User: The target is a bacterial alkylhydroperoxidase, and the binder is a nanobody, numbered sequentially along its chain.

Target sequence: MCFRPRLLLATLFSLVSLTASAAGQLENDSQGIAVPFSWIRVVPYEASQGELRRLYDIVGGASGNIDNVVKVHSLRPHTLEGHYTLYRAVLHDPANQLPAWFLEALGVYTSLLNHGHYSVAHHALGFRHALNQNERADTILEALESDQPDSAFAGKELALLRYARQLTLTPGHIEKGDVERLRSAGATDGEILEVNQVVAYFNYANRVLNGLGVTTEGDVLGTSPRTR

Starting nanobody: QVQLVESGGGLVQAGGSLRLSCAASGSLSNMRRLGWYRQAPGKQRELVAVILPKNFIKYADSVEGRSTISSDNAKNTVYLQLSSLKPEDTAVYYCNARSRPRGGGVFGPDYWGQGTQVTVSS

The predicted pose of the binder on its target:
């Protein structure tokens, strides 16, 4: 006699969730506008609804500041959520063993190698903030921009930055021995994974940004100091 | 604003030496980068030598062992000595200086000279 009400309820919930999500995507497409900072249309905050509005509110927080890298995902909020979740996990999670300033330095270096001007503008400031040593920050940024990390780094950090360079420029040529050299330089497997994930993330982000023509126009960075 | 003027270029025989000078209109003592770059016909501008913070000096592989970069802060001048010159060294040579950042900028402004021609005949 036992009808399977939990299975039926789960099936109904899945169908409702799918149709609601599809309706939200169609609404976002109709709300998209042309903007000077992206080659594709974006949904501005004021027109945002549903899942997009929720994600915009999470990203903007108390300040309400939403950078163009976030807005460019707005026609497909699920890609915004994926990007933001990965970004927080690889760069800002307190479980990371490597210091935040070094993860930011890896992001800046990867972005310089990608010609990712958007990411350099934002994350060089994040790097300066996390390091909180102006002279050292200037020295490191000059070293990375000149593609000479050995002018500012040695040992483990230099080995990790050279791995980041190879992973960015020639990912198909990475071999097991390259990882073994990182261990020999004193990196733990957890630290190697942290570097690998930050570098992969910035390669992803810079392809999003460069591939869609996203600029810093309208972001606070690049024309005035940011308060972050 | 700093103005940079290169001198010392010219025609030289292969195996010869040349000293390039870069006179600055202002102080070089607080620059974050002082360098020499070159651009051969049909090629992109490339690094020759650079002085980075804490007096870290880097040479391009193509000139390592036969070039010396230095600065004289009292004279506001950057030098590049090239020796054992090869026809491949033929290019326009540019002086570069970068000041420290101001405000919220990532890097300070770059200053470039107009360049000096170096031609190495075989």
């Amino acid at each position: 006699m036992c009808f399977r009400p939990r299975l039926l309820l789960a099936t109904l919930f899945s169908l409702v969730s799918l149709t609601a999500s599809a309706a939200g995507q169609l609404e976002n497409d109709s709300q998209g506008i042309a903007v000077p900072f992206s080659w594709i249309r974006v949904v501005p905050y004021e027109a945002s609804q549903g899942e997009l509005r929720r994600l915009y509110d999470i990203v903007g927080g108390a300040s309400g500041n939403i950078d163009n890298v976030v807005k460019v995902h707005s026609l497909r909020p699920h890609t915004l959520e994926g990007h933001y979740t990965l970004y927080r996990a690889v760069l800002h999670d307190p479980a990371n063993q490597l210091p935040a300033w070094f993860l930011e330095a890896l992001g800046v270096y990867t972005s310089l190698l990608n010609h990712g001007h958007y990411s350099v503008a934002h994350h060089a400031l994040g790097f300066r903030h996390a390091l909180n040593q102006n002279e050292r920050a200037d020295t490191i940024l000059e070293a990375l921009e000149s593609d000479q990390p050995d002018s500012a780094f040695a040992g483990k950090e230099l080995a990790l930055l050279r791995y980041a360079r190879q992973l960015t420029l020639t990912p198909g040529h990475i071999e097991k021995g390259d990882v073994e050299r990182l261990r020999s330089a004193g990196a733990t497997d957890g630290e190697i994974l942290e570097v690998n994930q930050v570098v992969a993330y910035f390669n992803y982000a810079n392809r999003v940004l460069n591939g869609l023509g996203v600029t810093t126009e309208g972001d606070v960075l690049g024309t005035s100091p940011r308060t972050r | 604003q700093v103005q940079l003027v290169e001198s010392g270029g010219g025609l030289v025989q292969a195996g010869g030496s040349l000293r390039l000078s870069c006179a600055a209109s202002g102080s070089l003592s607080n620059m974050r980068r002082l360098g020499w770059y070159r651009q051969a016909p049909g090629k992109q501008r490339e690094l020759v030598a650079v002085i980075l913070p804490k007096n870290f000096i880097k040479y391009a592989d193509s000139v390592e062992g036969r070039s010396t970069i230095s600065s004289d802060n009292a004279k506001n001048t950057v030098y590049l000595q090239l020796s054992s010159l090869k026809p491949e060294d033929t290019a326009v040579y540019y002086c570069n200086a970068r000041s420290r950042p101001r405000g919220g900028g990532v890097f300070g402004p770059d200053y470039w000279g107009q360049g000096t021609q170096v031609t190495v005949s075989s």

Where is the site?

Expert: It is a mostly helical surface. The target offers acidic D138, E142, E145 and D150, nonpolar A121, A124, L125 and L141, basic R128, and polar T139 and S146, with D147 and Q148 in a loop beside S151. All structures and binding changes here are computed, not measured. Each candidate edits the template, meaning the best nanobody so far.

User: Take K58R/R100Y. In the nanobody's CDR2, K58 rests against target Q148, while R100 in CDR3 forms salt bridges with target E135 and D138. A help, a hindrance, or neither?

Expert: A large hindrance to predicted binding, leaving no reliable placement on the target. Tyrosine removes a positive charge facing acidic residues, a plausible cause, though K58R may contribute.

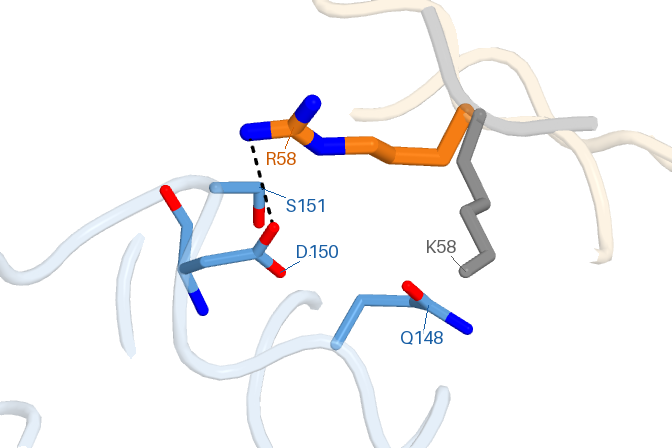
K58R beside target Q148, D150 and S151, with the old side chain gray, the new one orange and target residues blue. Only one of the repeated predictions is pictured each time, with dashes for its possible hydrogen bonds; the text goes by what most predictions agree on, which may be fewer bonds.

User: P53, in CDR2, sits against target T139 and E142. True or false: P53L would cost some binding.

Expert: True, predicted binding falls sharply, and the docking becomes uncertain. Proline is compact and restricts the backbone, so leucine may crowd the helix or loosen the loop.

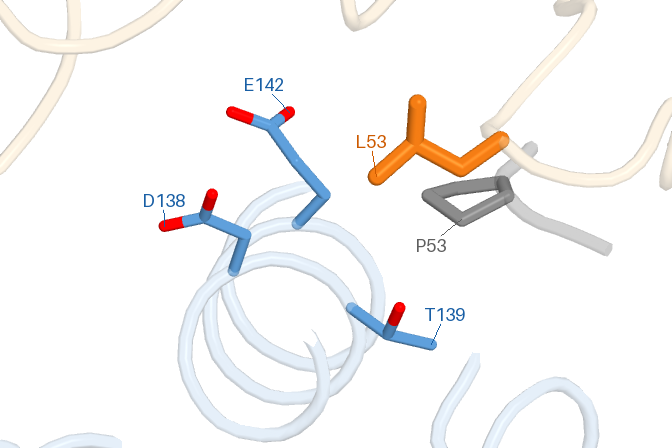
P53L with target D138, T139 and E142.

User: F56 in CDR2 touches target D150 and S151. In CDR3, R98 pairs with target E142 and E145, and V106 contacts target A121 and A124 while hydrogen-bonding through the backbone to R128. Is F56I/R98L/V106L expected to increase affinity?

Expert: No, a large decrease is expected, with no trustworthy pose. Losing R98's charge beside the glutamates is a likely cost, but the edits cannot be separated.

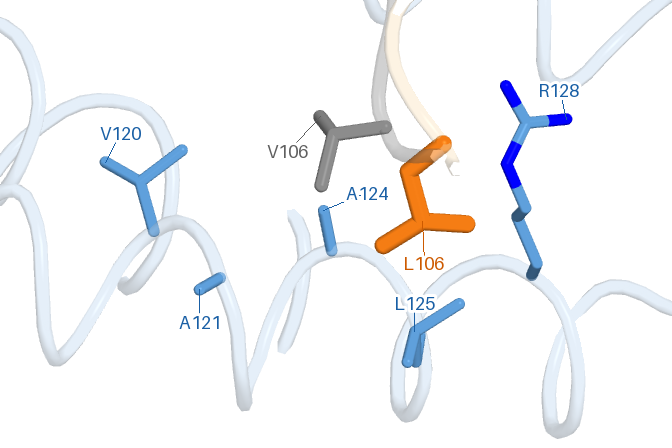
V106L overlaid on the template's pose, near target A121, A124 and R128.

User: Is P53Q, putting an amide where proline meets target T139 and E142, an improvement or a regression?

Expert: A predicted regression, milder than with leucine, though its position is also unresolved. Polar and nonpolar replacements both lose ground, suggesting that proline's shape or stiffness matters.

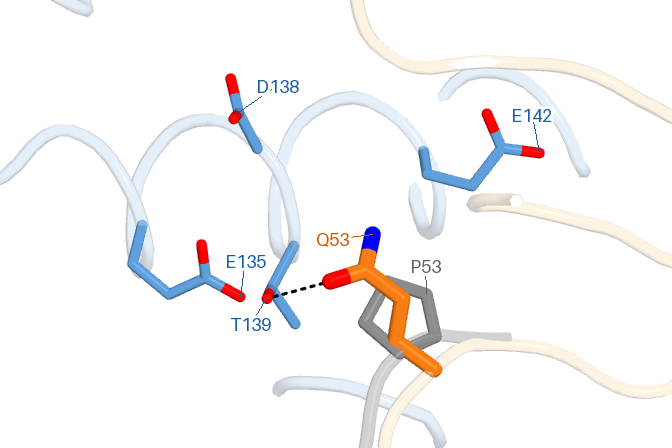
P53Q with target D138, T139 and E142.

User: Would F56Y/R98Q be worth keeping? It alters the ring against target D150 and S151 and the arginine bridging target E142 and E145.

Expert: No, modelled binding declines steeply, and no dependable complex emerges. Glutamine can hydrogen-bond but cannot form salt bridges, which may explain it, although the tyrosine is not tested separately.

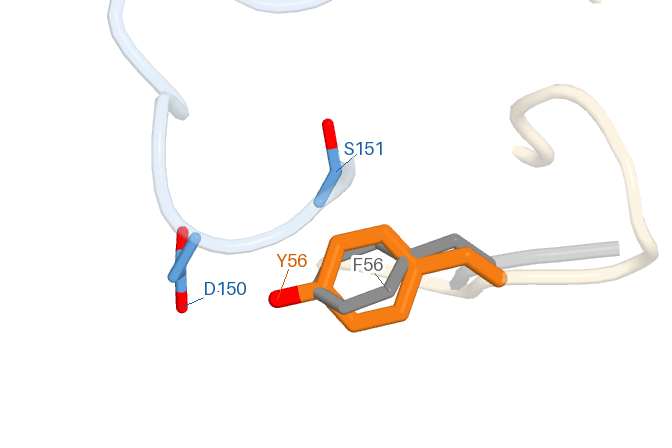
F56Y overlaid on the template's pose, beside target D150 and S151.

User: In CDR3, P101 lies against target D138, G105 has no lasting contact, and F107 leans on target L141 and E145. What is your verdict on P101R/G105N/F107Y?

Expert: A major hindrance, as computed, with the binding geometry left unclear. Replacing a proline and a glycine together could reshape the loop, but no individual edit can be blamed.

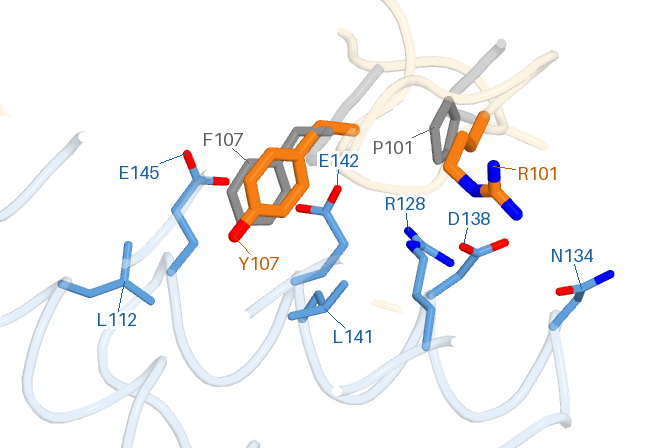
F107Y and P101R near target D138, L141 and E145.

User: K54 in CDR2 has no regular partner, and F107 meets target L141 and E145. True or false: K54N/F107R would weaken binding.

Expert: False, it gains predicted binding and becomes the template. R107 lies along target E145 and forms a salt bridge with it, while N54 grazes target T139 and S151. Nanobody R33 gains a hydrogen bond to target S146, G105 gains a backbone bond to target R128, and V106 trades target A124 for L141. The new charge pair might help, but so might either K54N or these rearrangements.

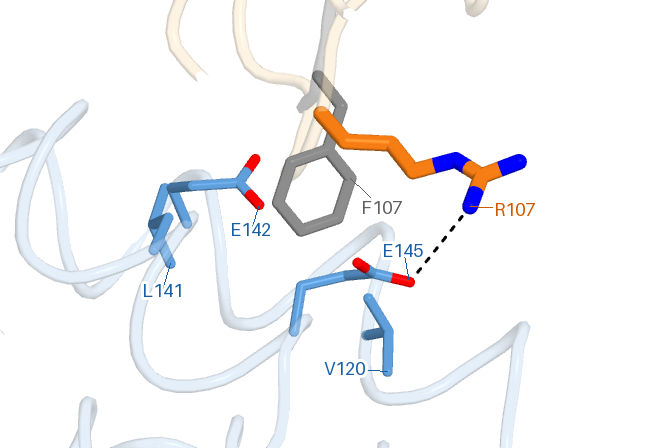
F107R with target L141, E142 and E145.

User: Is N54H/K58Y expected to raise affinity? N54 only brushes target T139 and S151, and K58 contacts target Q148.

Expert: No, a large drop is expected, without a settled pose. The rings may be awkward to accommodate, or losing lysine's charge near an acidic surface may hurt.

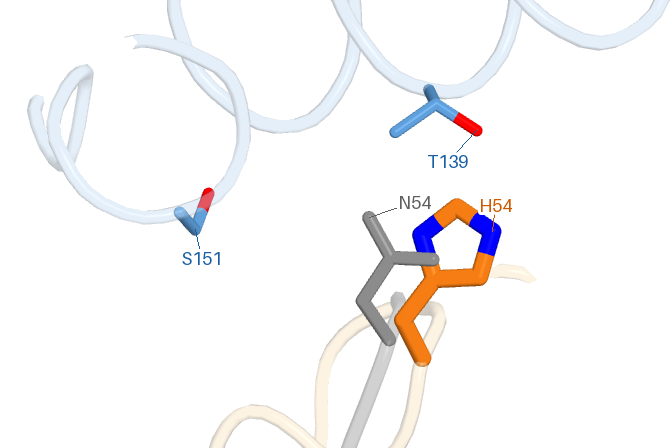
N54H with target T139 and S151.

User: R98K keeps the charge that pairs with target E142 and E145. Improvement or regression?

Expert: A severe predicted regression, and the nanobody cannot be placed reliably. This lone edit suggests charge is not enough: arginine's longer reach and broad guanidinium group probably engage the glutamates in a way lysine cannot.

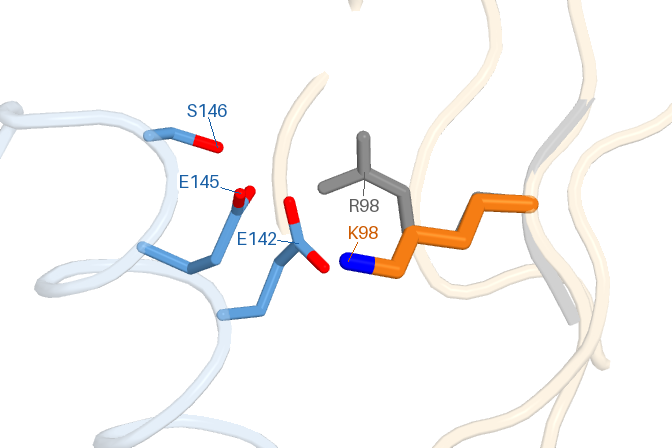
R98K overlaid on the template's pose, near target E142, E145 and S146.

User: R32, in CDR1, makes a salt bridge with target E135 and touches E142. If R32N were adopted, would it be worth keeping?

Expert: Yes, predicted binding improves, so it joins the template. N32 gives up the salt bridge, hydrogen-bonds to the backbone of target D138 and stays against E142. A short amide apparently fits this helix better than a long charged chain.

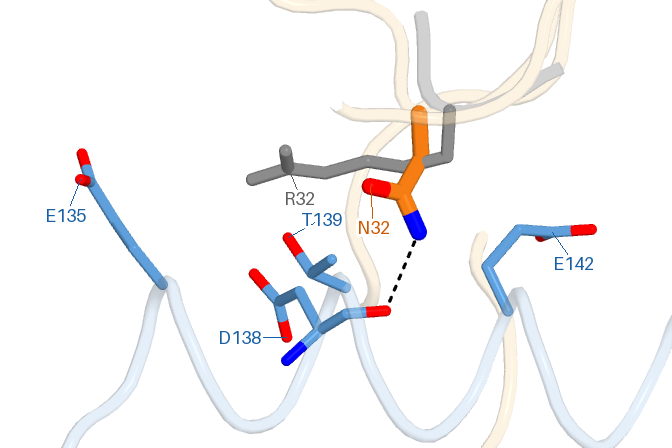
R32N with target E135, D138 and E142.

User: What about N32L/P53S/R98K: help, hindrance, or neither? N32 bonds to target D138's backbone and touches E142, P53 meets target T139 and E142, and R98 now pairs only with E142.

Expert: A large predicted hindrance, with no credible docking. Leucine cannot make the amide's hydrogen bond and serine lacks proline's rigidity, but R98K was already damaging alone and could account for the loss.

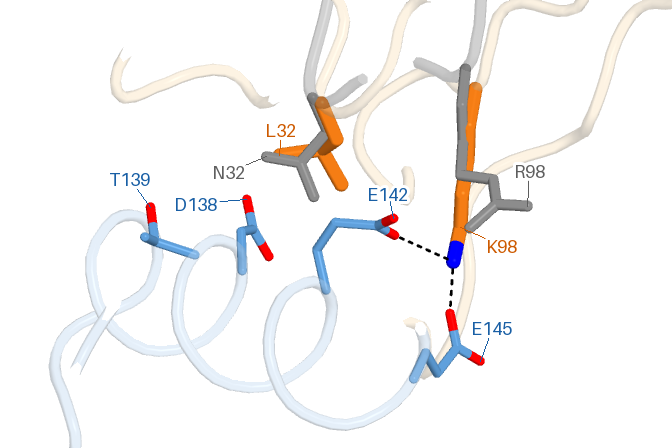
N32L and R98K near target D138, E142 and E145.

User: P101 still rests on target D138, and V106 now touches target V120. True or false: P101K/V106Y would sacrifice binding.

Expert: True, much predicted binding is lost, and the arrangement is uncertain. Any attraction between lysine and aspartate may be outweighed by a looser loop or by tyrosine's bulk.

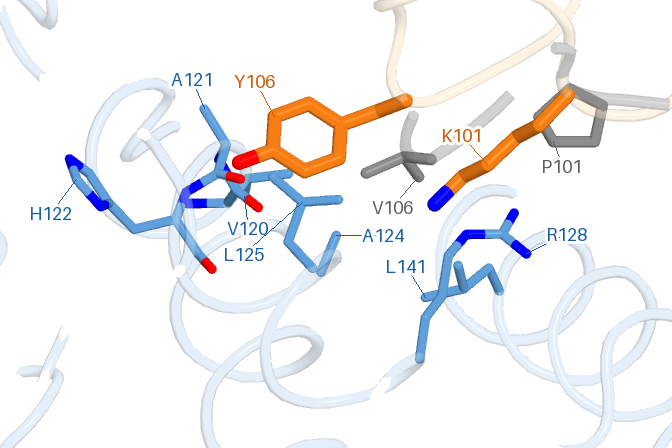
V106Y and P101K overlaid on the template's pose, near target V120, A124 and R128.

User: F56 now lies against target Q148, D150 and S151, with V106 on target V120. Is F56Y/V106F expected to increase affinity?

Expert: No, a decrease is expected. Yet Y56 keeps those neighbors and adds hydrogen bonds to target Q148 and D150, F106 reaches target L112, V120, A124, L141 and E145, and nanobody R33 forms a salt bridge with E145. These contacts do not explain the decline; a fuller interface need not be a better one.

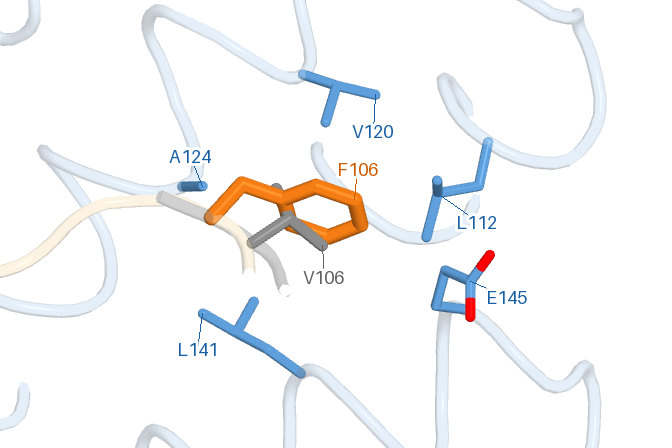
V106F with target L112, V120, A124, L141 and E145.

User: G104, in CDR3, only skims target A124, L125 and R128. Is G104N an improvement or a regression?

Expert: A large regression in the prediction, with no well-defined complex. The loop may need glycine's backbone freedom, or there may be no room for a side chain so near the helix.

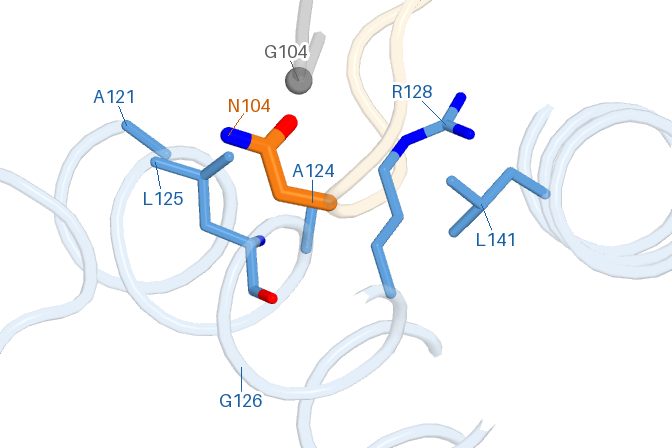
G104N overlaid on the template's pose, near target A124, L125 and R128.

User: Would S99G/G105Q/R107F be worth keeping? S99 in CDR3 has no stable contact, G105 makes a backbone hydrogen bond to target R128, and R107 lies along target E145 in a salt bridge.

Expert: Yes, computed binding improves, making this the template. G99 remains without a steady partner, Q105 lightly touches target L125 and R128, and the restored F107 covers target L141, E142 and E145. Nanobody N32 now bonds to target D138 itself instead of its backbone, R33 pairs with target E145, and K58 bonds to target S146's backbone. The salt bridge from position 107 thus seems dispensable, perhaps because R33 satisfies that glutamate, though no edit earns the credit alone.

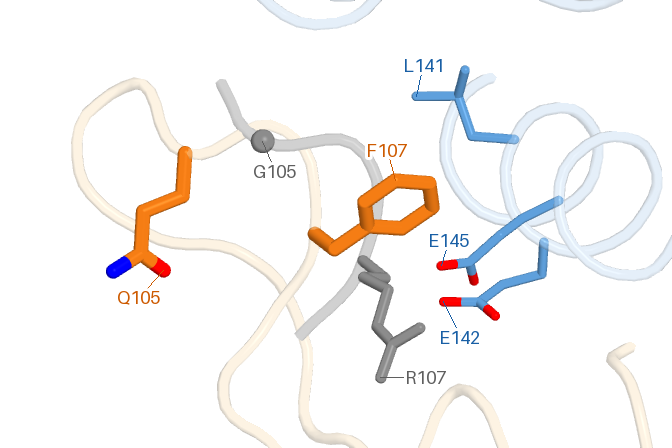
R107F and G105Q, with target L141, E142 and E145.

User: L52, in CDR2, nestles against target S146 and Q148. Could I have your verdict on L52Q?

Expert: A strong hindrance to predicted binding, leaving the pose in doubt. Although those neighbors are polar, leucine's branched, nonpolar shape probably fills the space or supports the loop better than glutamine.

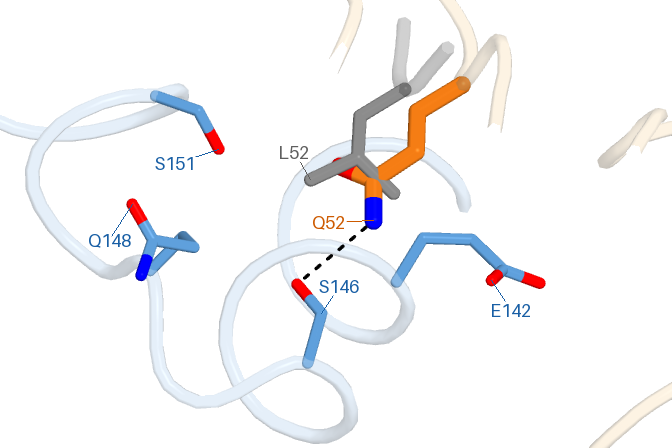
L52Q with target S146 and Q148.

User: F56 contacts target Q148, D150 and S151. V106 now sits on target A124 and L125, with a backbone hydrogen bond to R128. True or false: F56N/V106R would cost binding.

Expert: True, the predicted loss is large, with no convincing placement. Asparagine removes a broad contact surface, and arginine brings positive charge to a nonpolar patch beside target R128. Either could be responsible.

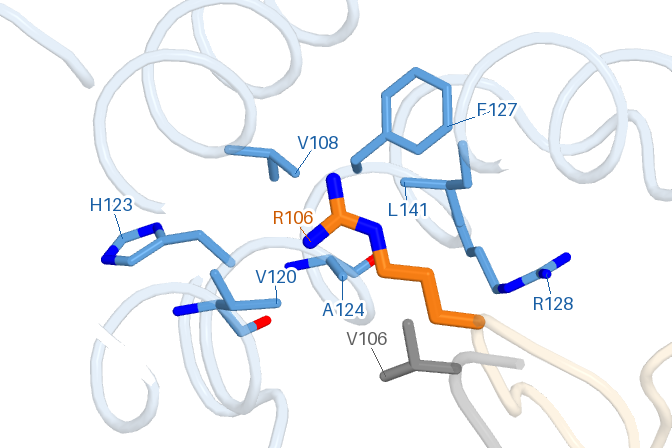
F56N/V106R's arginine overlaid on the template's pose, near target V120, A124 and R128.

User: Which design is best overall?

Expert: The one carrying R32N/K54N/S99G/G105Q, with position 107 back to phenylalanine. It is predicted to bind far better than the start, with a confidently modelled interface.

Final nanobody: QVQLVESGGGLVQAGGSLRLSCAASGSLSNMNRLGWYRQAPGKQRELVAVILPNNFIKYADSVEGRSTISSDNAKNTVYLQLSSLKPEDTAVYYCNARGRPRGGQVFGPDYWGQGTQVTVSS

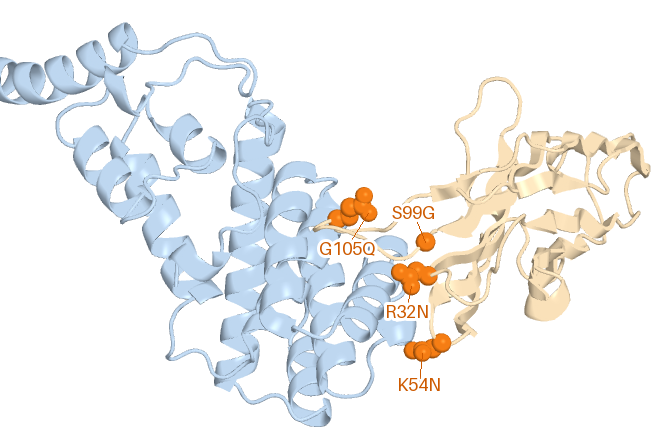
The whole final complex, with the target pale blue, the binder pale orange and side chains that differ from the start as orange spheres.

User: What does this target want from a binder?

Expert: The predictions favor arginines at nanobody positions 33 and 98 to pair with target E142 and E145; even lysine falls short at 98. At 32 they favor a short amide that hydrogen-bonds to target D138.

Around that polar center, they favor close nonpolar fits: L52 against target S146 and Q148, P53 against T139 and E142, and glycine at 104 beside the helix bearing A124. Single edits support each of these.

The best model also places nanobody F56 on target Q148, D150 and S151, K58 by S146 and Q148, P101 on D138, V106 on A124 and L125, and F107 on L141, E142 and E145. These preferences are less certain because their edits come in combinations, and arginine at 107 also appears in an improved candidate.

The predictions argue against replacing L52, P53, R98 or G104 and, more tentatively, against enlarging V106 or adding charges and contacts without regard to fit.